# A minibinder interface on a Kyrpidia serine protease

The surface covered by the starting binder, an 80-residue helical miniprotein, lay mostly along the helices of a serine protease from Kyrpidia. It combined exposed hydrophobic side chains with a glycine-rich turn and several basic residues.

Target sequence: MRCWADIRGDIVVFTLEETSSGQVQPRPPVSPEVSRAMPGRSGVLIHAVGGVGLNQIGGCIDVLNIHAYVKQIDVPRLAYVATDVRQLTAFMRVAKAWGLHGRASYFNHMADALEHLGGSSVRAVMTA

Starting binder sequence: MFLELSEKEEKFIKEAFKEFYESLDEVKEPTPDDIKEIVKKIIEKIEKSGYDNEELKEFLEAQIGDPDDEEEARKIIKNQ

Folding the sequences together gives this model.
Amino acid sequence: MRCWADIRGDIVVFTLEETSSGQVQPRPPVSPEVSRAMPGRSGVLIHAVGGVGLNQIGGCIDVLNIHAYVKQIDVPRLAYVATDVRQLTAFMRVAKAWGLHGRASYFNHMADALEHLGGSSVRAVMTA
Amino acid sequence: MFLELSEKEEKFIKEAFKEFYESLDEVKEPTPDDIKEIVKKIIEKIEKSGYDNEELKEFLEAQIGDPDDEEEARKIIKNQ
Repeated sequence: MRCWADIRGDIVVFTLEETSSGQVQPRPPVSPEVSRAMPGRSGVLIHAVGGVGLNQIGGCIDVLNIHAYVKQIDVPRLAYVATDVRQLTAFMRVAKAWGLHGRASYFNHMADALEHLGGSSVRAVMTA
Repeated sequence: MFLELSEKEEKFIKEAFKEFYESLDEVKEPTPDDIKEIVKKIIEKIEKSGYDNEELKEFLEAQIGDPDDEEEARKIIKNQ
């Protein structure tokens, strides 16, 4: 399983991706640049891509580290995206375990999650 | 916090969660009691290992969850 982070406007996006070869990957760090950029963000999105398994969603150290970080910086809104019922169920259990369920929303499409987290607020920033 | 785990601690936590979800995948249509039994067995292994981590045990117990979570997930997949 591979985990990486990206910045999309005012949202930090973490992606969990299953590697097709089964190759051992180093634990992907949240880069120092992304870590420094996360404070002040309006939301975090966690996206399970492809066939990422339940043991990877529920228990890989990268998922634990992501949620510890979300808790530490007190992000106001959290969204999960997965296309599989069992994947979404695992995300709901993880969010409840961290006490984040009250801030969490669940989606099967990335675009819907991004819109929920801040698409309209980004649109409201205007300069004369 | 979890971010300061040693390499050995990280491996142990990964193996515990891997075992939990692999056991869950082996049960067709798991009931809440099935999930509780899996969690109990893994917690017993953690306690016997001499590597007793209270935060890990609390996370595993939370995975039992609300039996309505799967129903809510089905609504999301169907309706989006």

The binder's first helix lay against target Asn55 to Leu64, its third against Ala97 and Trp98, and its fourth against Val85, Leu88, Met92 and Tyr106 to Asn108. All structures and outcomes described here came from prediction, and none was measured. Every mutation was made in the binder, and each design was compared with the template, meaning the best design up to that point.

## The N-terminal loop and the helical contacts

Design 1 changed phenylalanine 2 to leucine, with essentially no predicted effect. The phenylalanine had only grazed target Asn65, and the leucine brushed Asn65 and Ala68. Neither was seated firmly, which may explain why the exchange mattered so little. The starting design remained the template.

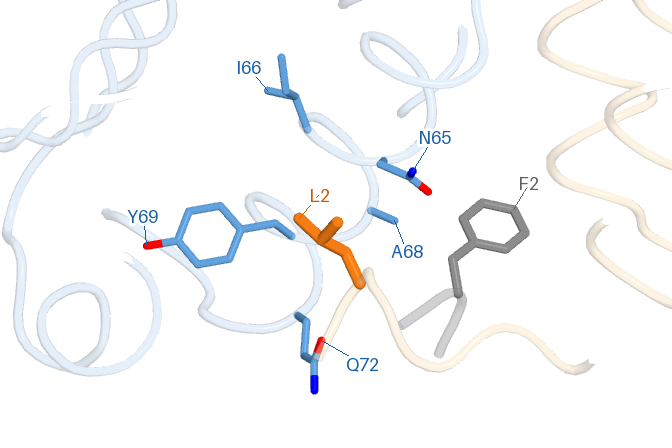
Phenylalanine 2 to leucine near target Asn65, Ala68 and Tyr69, with the old side chain gray, the new one orange and target residues blue. These views use one predicted model apiece and draw its polar contacts as dashes; the description keeps to bonds found in a majority of the models.

Design 2 combined phenylalanine 2 to tryptophan, glutamate 72 to serine, alanine 73 to methionine and isoleucine 77 to leucine. It was a better predicted binder and became the template. The tryptophan reached target Phe14 and Val30, while the methionine added Met92 and Tyr106 to the alanine's contacts with Val85 and Leu88. The leucine traded target Thr83 and Asp84 for Phe107, and the serine gave up Met92. The pose also shifted, breaking the salt bridge from binder Asp25 to target Arg86. Fuller coverage of hydrophobic surface was a plausible cause of the gain, although no single mutation could be credited.

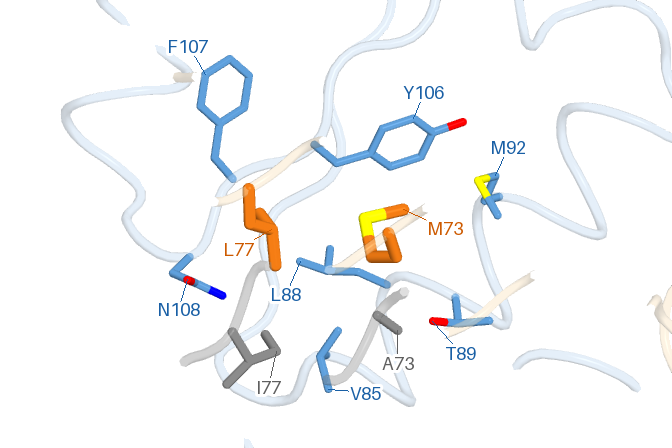
Isoleucine 77 to leucine and alanine 73 to methionine beside target Val85, Leu88, Met92, Tyr106 and Phe107.

Design 3, with leucine 5 to arginine and glutamate 58 to isoleucine, came out far ahead in the prediction. The arginine hydrogen-bonded to target Asn65, which the leucine had scarcely reached. The isoleucine packed against target Ala97 and Trp98, where the glutamate had made only a glancing contact with the indole. Each mutation appeared to match its surroundings, placing a donor beside an amide and a hydrocarbon beside a ring. Both were carried forward in the new template.

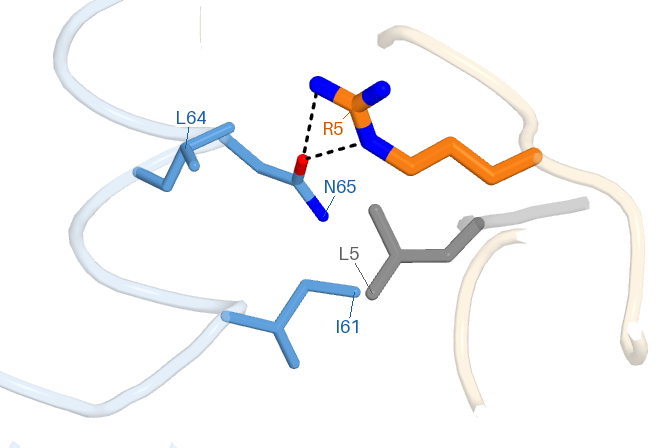
Leucine 5 to arginine beside target Ile61, Leu64 and Asn65.

Design 4 introduced methionine 1 to histidine, aspartate 69 to asparagine, methionine 73 to phenylalanine and arginine 74 to tryptophan. The predicted effect was strongly negative, and the design was discarded. The binder could not be placed with confidence, so its new contacts were unknown. In the template, binder Asp69 had formed salt bridges with target Arg93 and Lys96, which a neutral amide cannot reproduce. Bulky rings at positions 73 and 74, both facing target Val85, may also have been hard to accommodate.

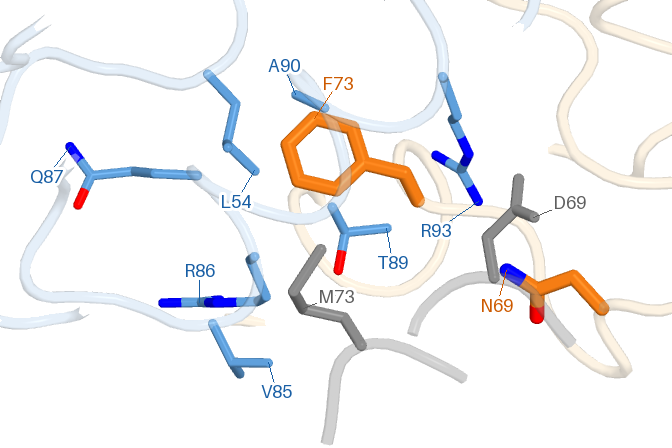
Methionine 73 to phenylalanine and aspartate 69 to asparagine, laid onto the template's pose near target Val85, Thr89 and Arg93.

In design 5, tryptophan 2 to glutamate, leucine 3 to phenylalanine, phenylalanine 17 to tyrosine and phenylalanine 59 to proline gave a far poorer predicted binder. The glutamate abandoned the target patch around Phe14, Val30, Ile66 and Tyr69, an unfavorable setting for a charge. The proline kept target Leu64 but lost Gly58, Val63 and Val94, and may have strained the third helix. Binder Phe3 settled on target Asn65, and binder Tyr17 exchanged Leu64 for Ile61. None of these mutations was kept.

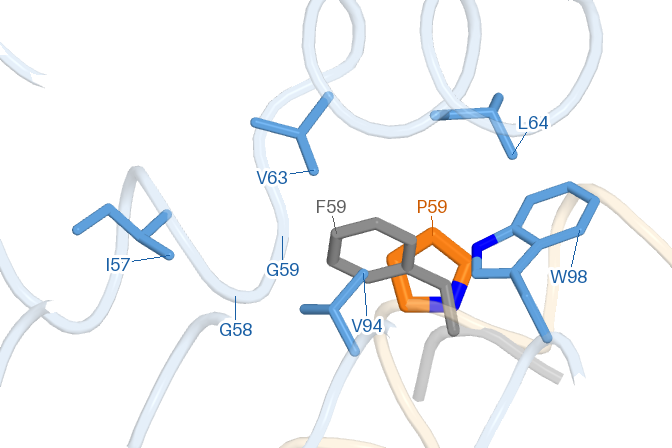
Phenylalanine 59 to proline near target Gly58, Val63, Leu64 and Val94.

## The two ends of the binder and the first helix

Design 6 paired leucine 77 to tyrosine with glutamine 80 to valine and was markedly inferior by the score. The leucine had touched target Val85, Leu88, Phe107 and Asn108, whereas the tyrosine met only Val85, perhaps because its ring did not fit. The valine rested on target Asn108 and could not replace the glutamine's hydrogen bond to the Tyr106 backbone. A new salt bridge from binder Asp68 to target Arg93 did not rescue the design, and the template stood.

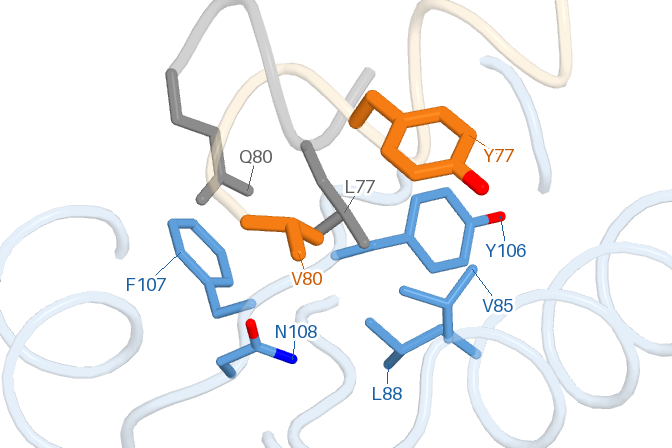
Leucine 77 to tyrosine and glutamine 80 to valine near target Val85, Leu88 and Tyr106 to Asn108.

Design 7, carrying tryptophan 2 to leucine and leucine 77 to isoleucine, came out behind in the prediction and was set aside. Binder Leu2 still touched target Phe14, Val30, Asn65 and Tyr69, but no longer Pro29 or Ile66. Binder Ile77 lost target Val85. Both replacements were hydrophobic, which suggested that size or shape also mattered at one or both sites.

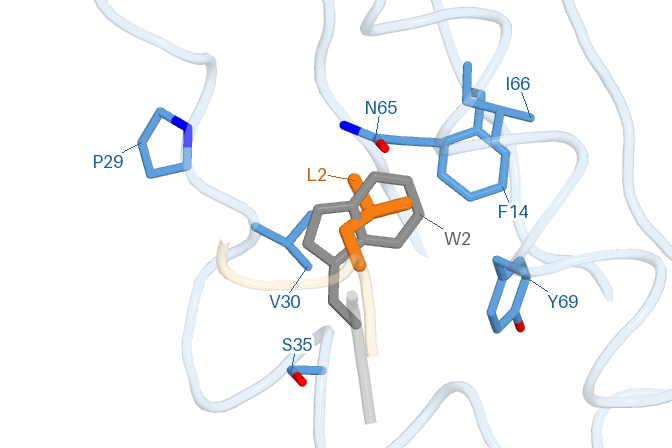
Tryptophan 2 to leucine among target Phe14, Pro29, Val30, Ile66 and Tyr69.

Design 8 changed only glutamate 10 to tyrosine. Its predicted effect was negative, so the glutamate stayed. Both side chains packed on target Ile61, and the local contacts therefore offered no explanation. Farther away, binder Phe17 lost target Gly59, and the hydrogen bond from binder Tyr21 moved from the backbone of target Asn55 to that of Leu54. The ring may have slightly unsettled the first helix.

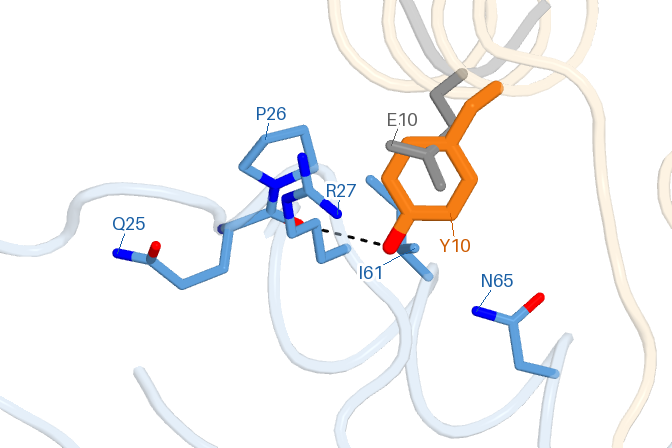
Glutamate 10 to tyrosine near target Pro26, Arg27, Ile61 and Asn65.

Design 9 combined leucine 56 to glutamine, isoleucine 58 to threonine, methionine 73 to phenylalanine and leucine 77 to asparagine. It fell far behind the template in the prediction and was dropped. The new residues at 56, 58 and 73 kept their target partners, but the asparagine lost Val85, Leu88 and Phe107 and only skimmed Asn108. Placing polar groups against hydrophobic surface was the likely cost, even where contact persisted, since burying them requires shedding bound water.

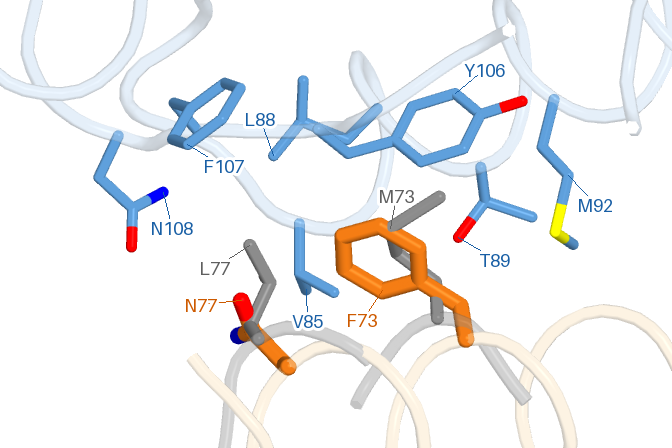
Methionine 73 to phenylalanine and leucine 77 to asparagine beside target Val85, Leu88, Met92 and Phe107.

Design 10, with tryptophan 2 to methionine and phenylalanine 17 to threonine, was a poorer predicted binder and was not retained. Of the tryptophan's broad target patch, the methionine held only Val30. The phenylalanine had covered target Gly59, Cys60 and Leu64, while the short threonine hardly reached Gly59. Both mutations removed an aromatic face, and the lost packing probably accounted for the decline.

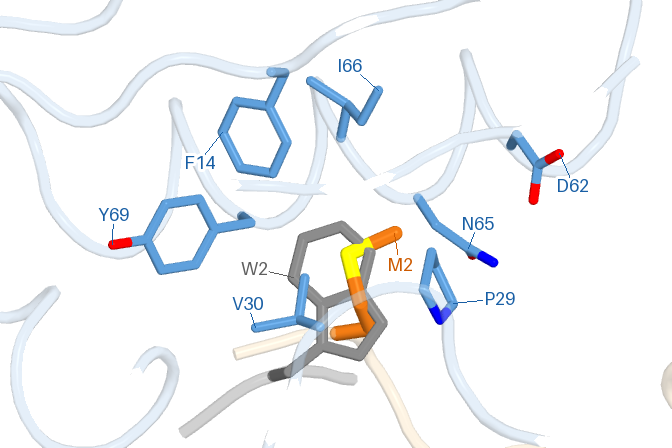
Tryptophan 2 to methionine near target Phe14, Val30, Ile66 and Tyr69.

## The glycine-rich turn and the fourth helix

Design 11 changed phenylalanine 59 to glutamine. The predicted effect was positive, and this design became the template. The phenylalanine had packed on target Gly58, Val63, Leu64 and Val94. The glutamine kept Leu64 and formed hydrogen bonds to the Gly58 backbone and to Trp98. Glycine leaves its backbone accessible, and the indole of tryptophan carries a donor, so an amide able to reach both apparently suited this site better than a nonpolar ring.

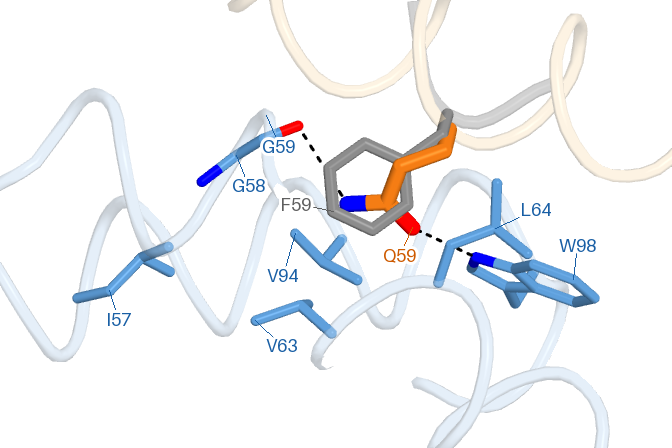
Phenylalanine 59 to glutamine among target Gly58, Val63, Leu64 and Trp98.

Design 12, lysine 78 to phenylalanine, finished about level in the prediction. Neither residue made lasting contact with the target, so the added hydrophobic surface seemingly had nothing to pack against. The template kept its lysine.

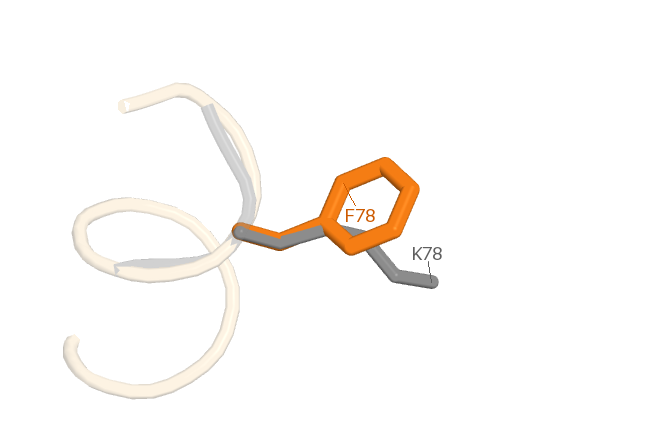
Lysine 78 to phenylalanine, with no target residue close enough to be drawn.

Design 13 introduced arginine 5 to leucine, tyrosine 21 to phenylalanine, glutamate 55 to aspartate and methionine 73 to alanine. It was inferior by the score and was discarded. The leucine moved onto target Ile61, forfeiting the hydrogen bond to Asn65. The phenylalanine still packed on target Asn55 and Gly59 but lacked the hydroxyl that had bonded to their backbone. The alanine retained only target Met92, while the aspartate added Leu64 to its contact with Trp98. Lost hydrogen bonds and thinner packing could each have contributed.

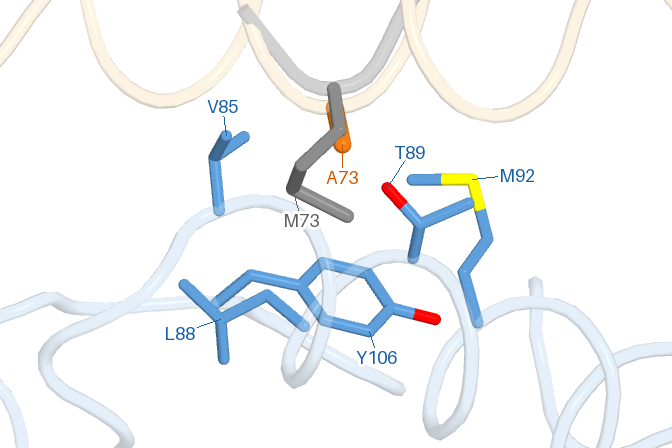
Methionine 73 to alanine beside target Val85, Leu88, Thr89, Met92 and Tyr106.

Design 14 paired glutamine 63 to alanine with glutamine 80 to methionine and was a much poorer predicted binder. The glutamines had hydrogen-bonded to the target backbone, at Gly58 and Tyr106 respectively. The alanine made no stable contact, and the methionine lay on target Val125. The pose shifted, and binder Asp69 lost its salt bridge to target Arg93, suggesting that one or both amides had helped hold the binder in register. Both glutamines were kept.

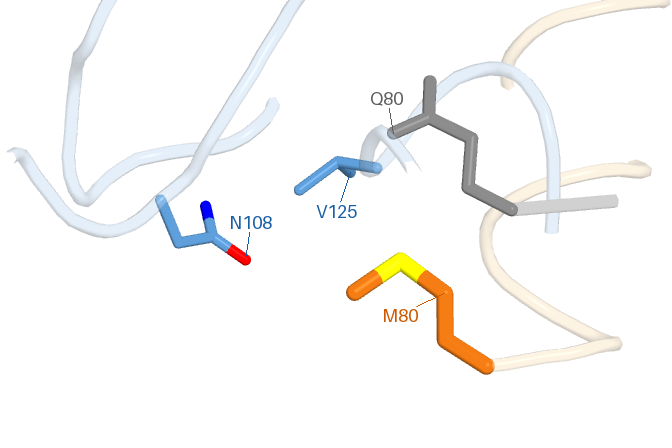
Glutamine 80 to methionine near target Asn108 and Val125.

Design 15 changed glycine 65 to proline, and the predicted effect was negligible. Both residues made only marginal contact with target Arg93. This binder loop appeared to tolerate a more rigid backbone without benefiting from it, and the template was unchanged.

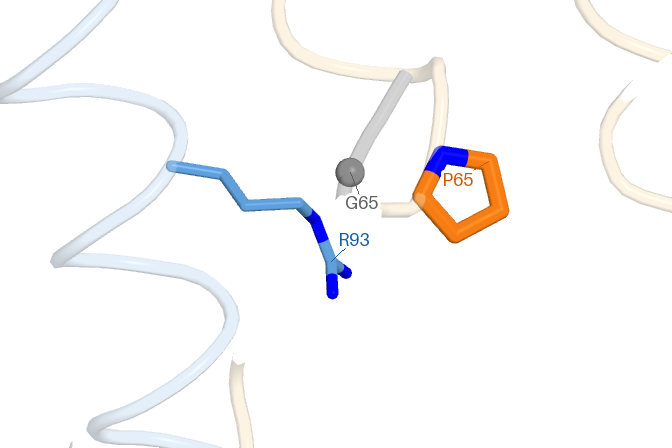
Glycine 65 to proline near target Arg93.

## The surface around target Leu64 and Trp98

Design 16, glutamine 59 to threonine, came out behind in the prediction and was not adopted. The threonine lay only loosely against target Gly58, Gly59, Leu64 and Trp98, and both of the glutamine's hydrogen bonds disappeared. Polarity alone thus seemed insufficient, probably because the short, branched side chain could not reach its partners.

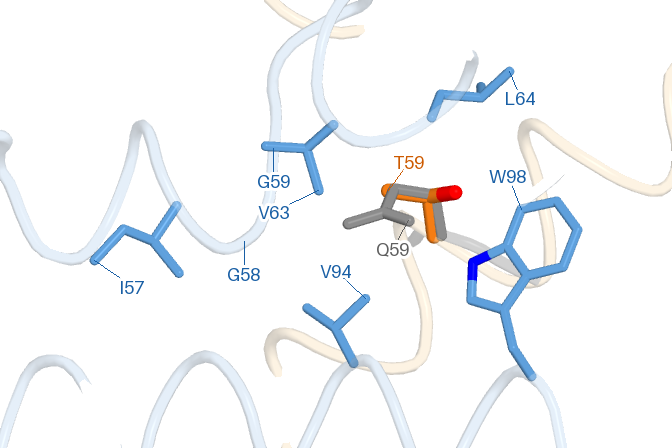
Glutamine 59 to threonine near target Gly58, Gly59, Leu64 and Trp98.

For design 17, leucine 3 to methionine with glutamate 55 to leucine, the predicted effect was strongly negative. The methionine exchanged target Ala68 for Leu64 and gained a hydrogen bond from its backbone to Asn65. The leucine kept target Trp98 and added Leu64. However, binder Arg5 lost its hydrogen bond to Asn65 and moved onto Ile61, which binder Glu10 no longer touched. The new packing may have displaced more useful interactions, and neither mutation was carried forward.

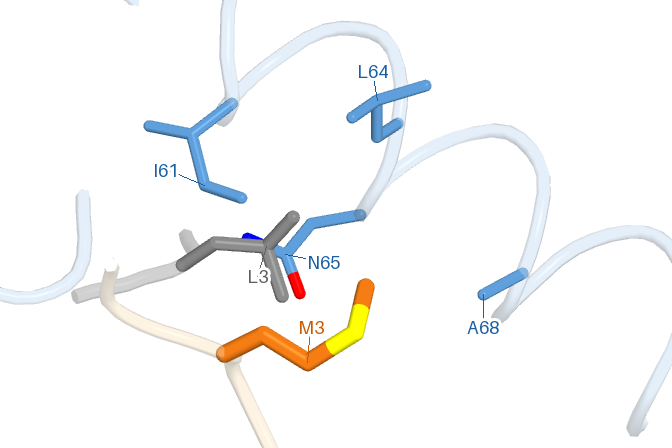
Leucine 3 to methionine beside target Ile61, Leu64, Asn65 and Ala68.

Design 18 combined leucine 56 to phenylalanine with glutamine 59 to asparagine and was far inferior by the score. Despite its size, the phenylalanine only grazed target Leu64, against which the leucine had packed. The asparagine retained Leu64 and the hydrogen bond to target Trp98 but lost the bond to Gly58, consistent with its being one methylene shorter. The two effects could not be separated, and the template stood.

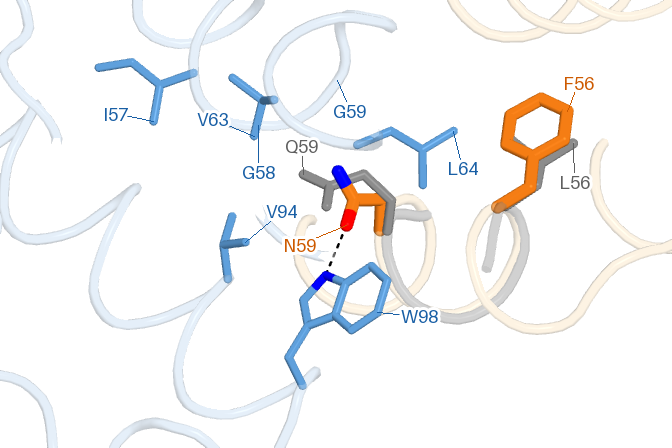
Glutamine 59 to asparagine and leucine 56 to phenylalanine near target Gly58, Leu64 and Trp98.

Design 19 introduced tryptophan 2 to phenylalanine, phenylalanine 17 to leucine, glutamine 63 to phenylalanine and leucine 77 to isoleucine. It came out far behind in the prediction and was dropped. Binder Phe2 preserved the tryptophan's contacts, but binder Leu17 only skimmed target Gly59 to Ile61. Binder Phe63 packed on target Asn55, Gly58 and Gly59 without the glutamine's hydrogen bond, and binder Ile77 lost target Tyr106 to Asn108. The contacts pointed to these latter positions as the likelier sources of the decline.

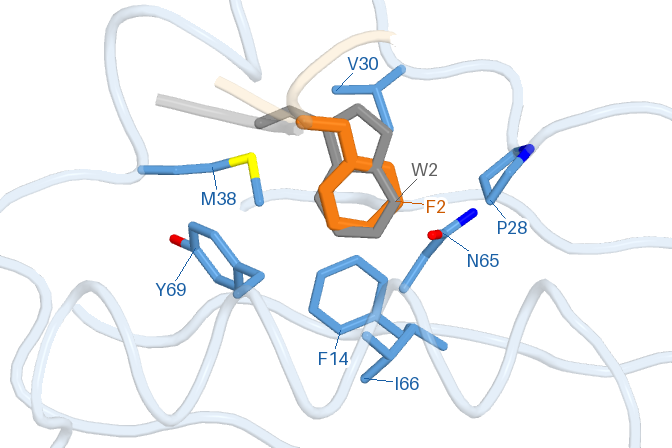
Tryptophan 2 to phenylalanine among target Phe14, Val30, Asn65, Ile66 and Tyr69.

## Requirements of the target surface

Design 11 was the best overall. It was a far better predicted binder than the starting design, with a confidently modelled interface, and differed from it by Trp2, Arg5, Ile58, Gln59, Ser72, Met73 and Leu77.

Final binder sequence: MWLERSEKEEKFIKEAFKEFYESLDEVKEPTPDDIKEIVKKIIEKIEKSGYDNEELKIQLEAQIGDPDDEESMRKILKNQ

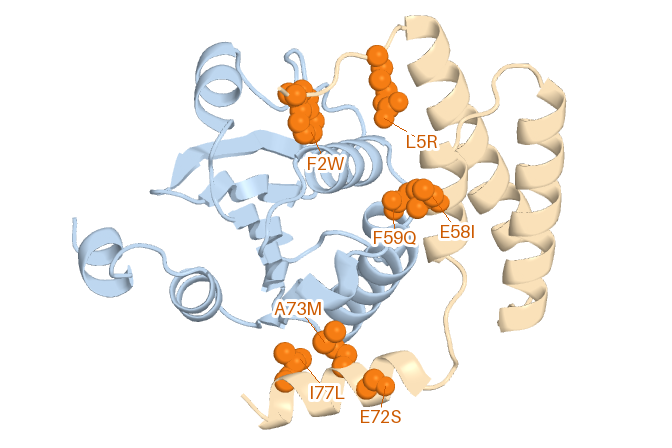
The final complex, with the target pale blue, the binder pale orange and side chains that differ from the start shown as orange spheres.

The predictions favored well-fitted nonpolar side chains on the target's hydrophobic patches. These were binder Trp2 against target Phe14, Val30, Ile66 and Tyr69; binder Phe17 over Cys60 and Leu64; binder Leu56 on Leu64; and binder Ile58 on Ala97 and Trp98. Binder Met73 and Leu77 together covered target Val85, Leu88, Met92, Tyr106 and Phe107.

Among these patches, the predictions favored polar side chains long enough to reach specific partners. The clearest case was binder Gln59, which bridged the target's Gly58 backbone and Trp98 and outperformed both phenylalanine and threonine in single mutations. Support for the others came from combined mutations and was less direct. Binder Tyr21, Gln63 and Gln80 bonded to target backbone, binder Arg5 to target Asn65, and binder Asp69 paired with target Arg93 and Lys96.

The predictions disfavored tyrosine at binder position 10, along with designs that shortened or removed these hydrogen-bonding groups, put polar residues on the hydrophobic patches, or placed aromatic rings at binder positions 56, 73 or 77. The mutations tried at peripheral binder positions 65 and 78 brought no predicted gain.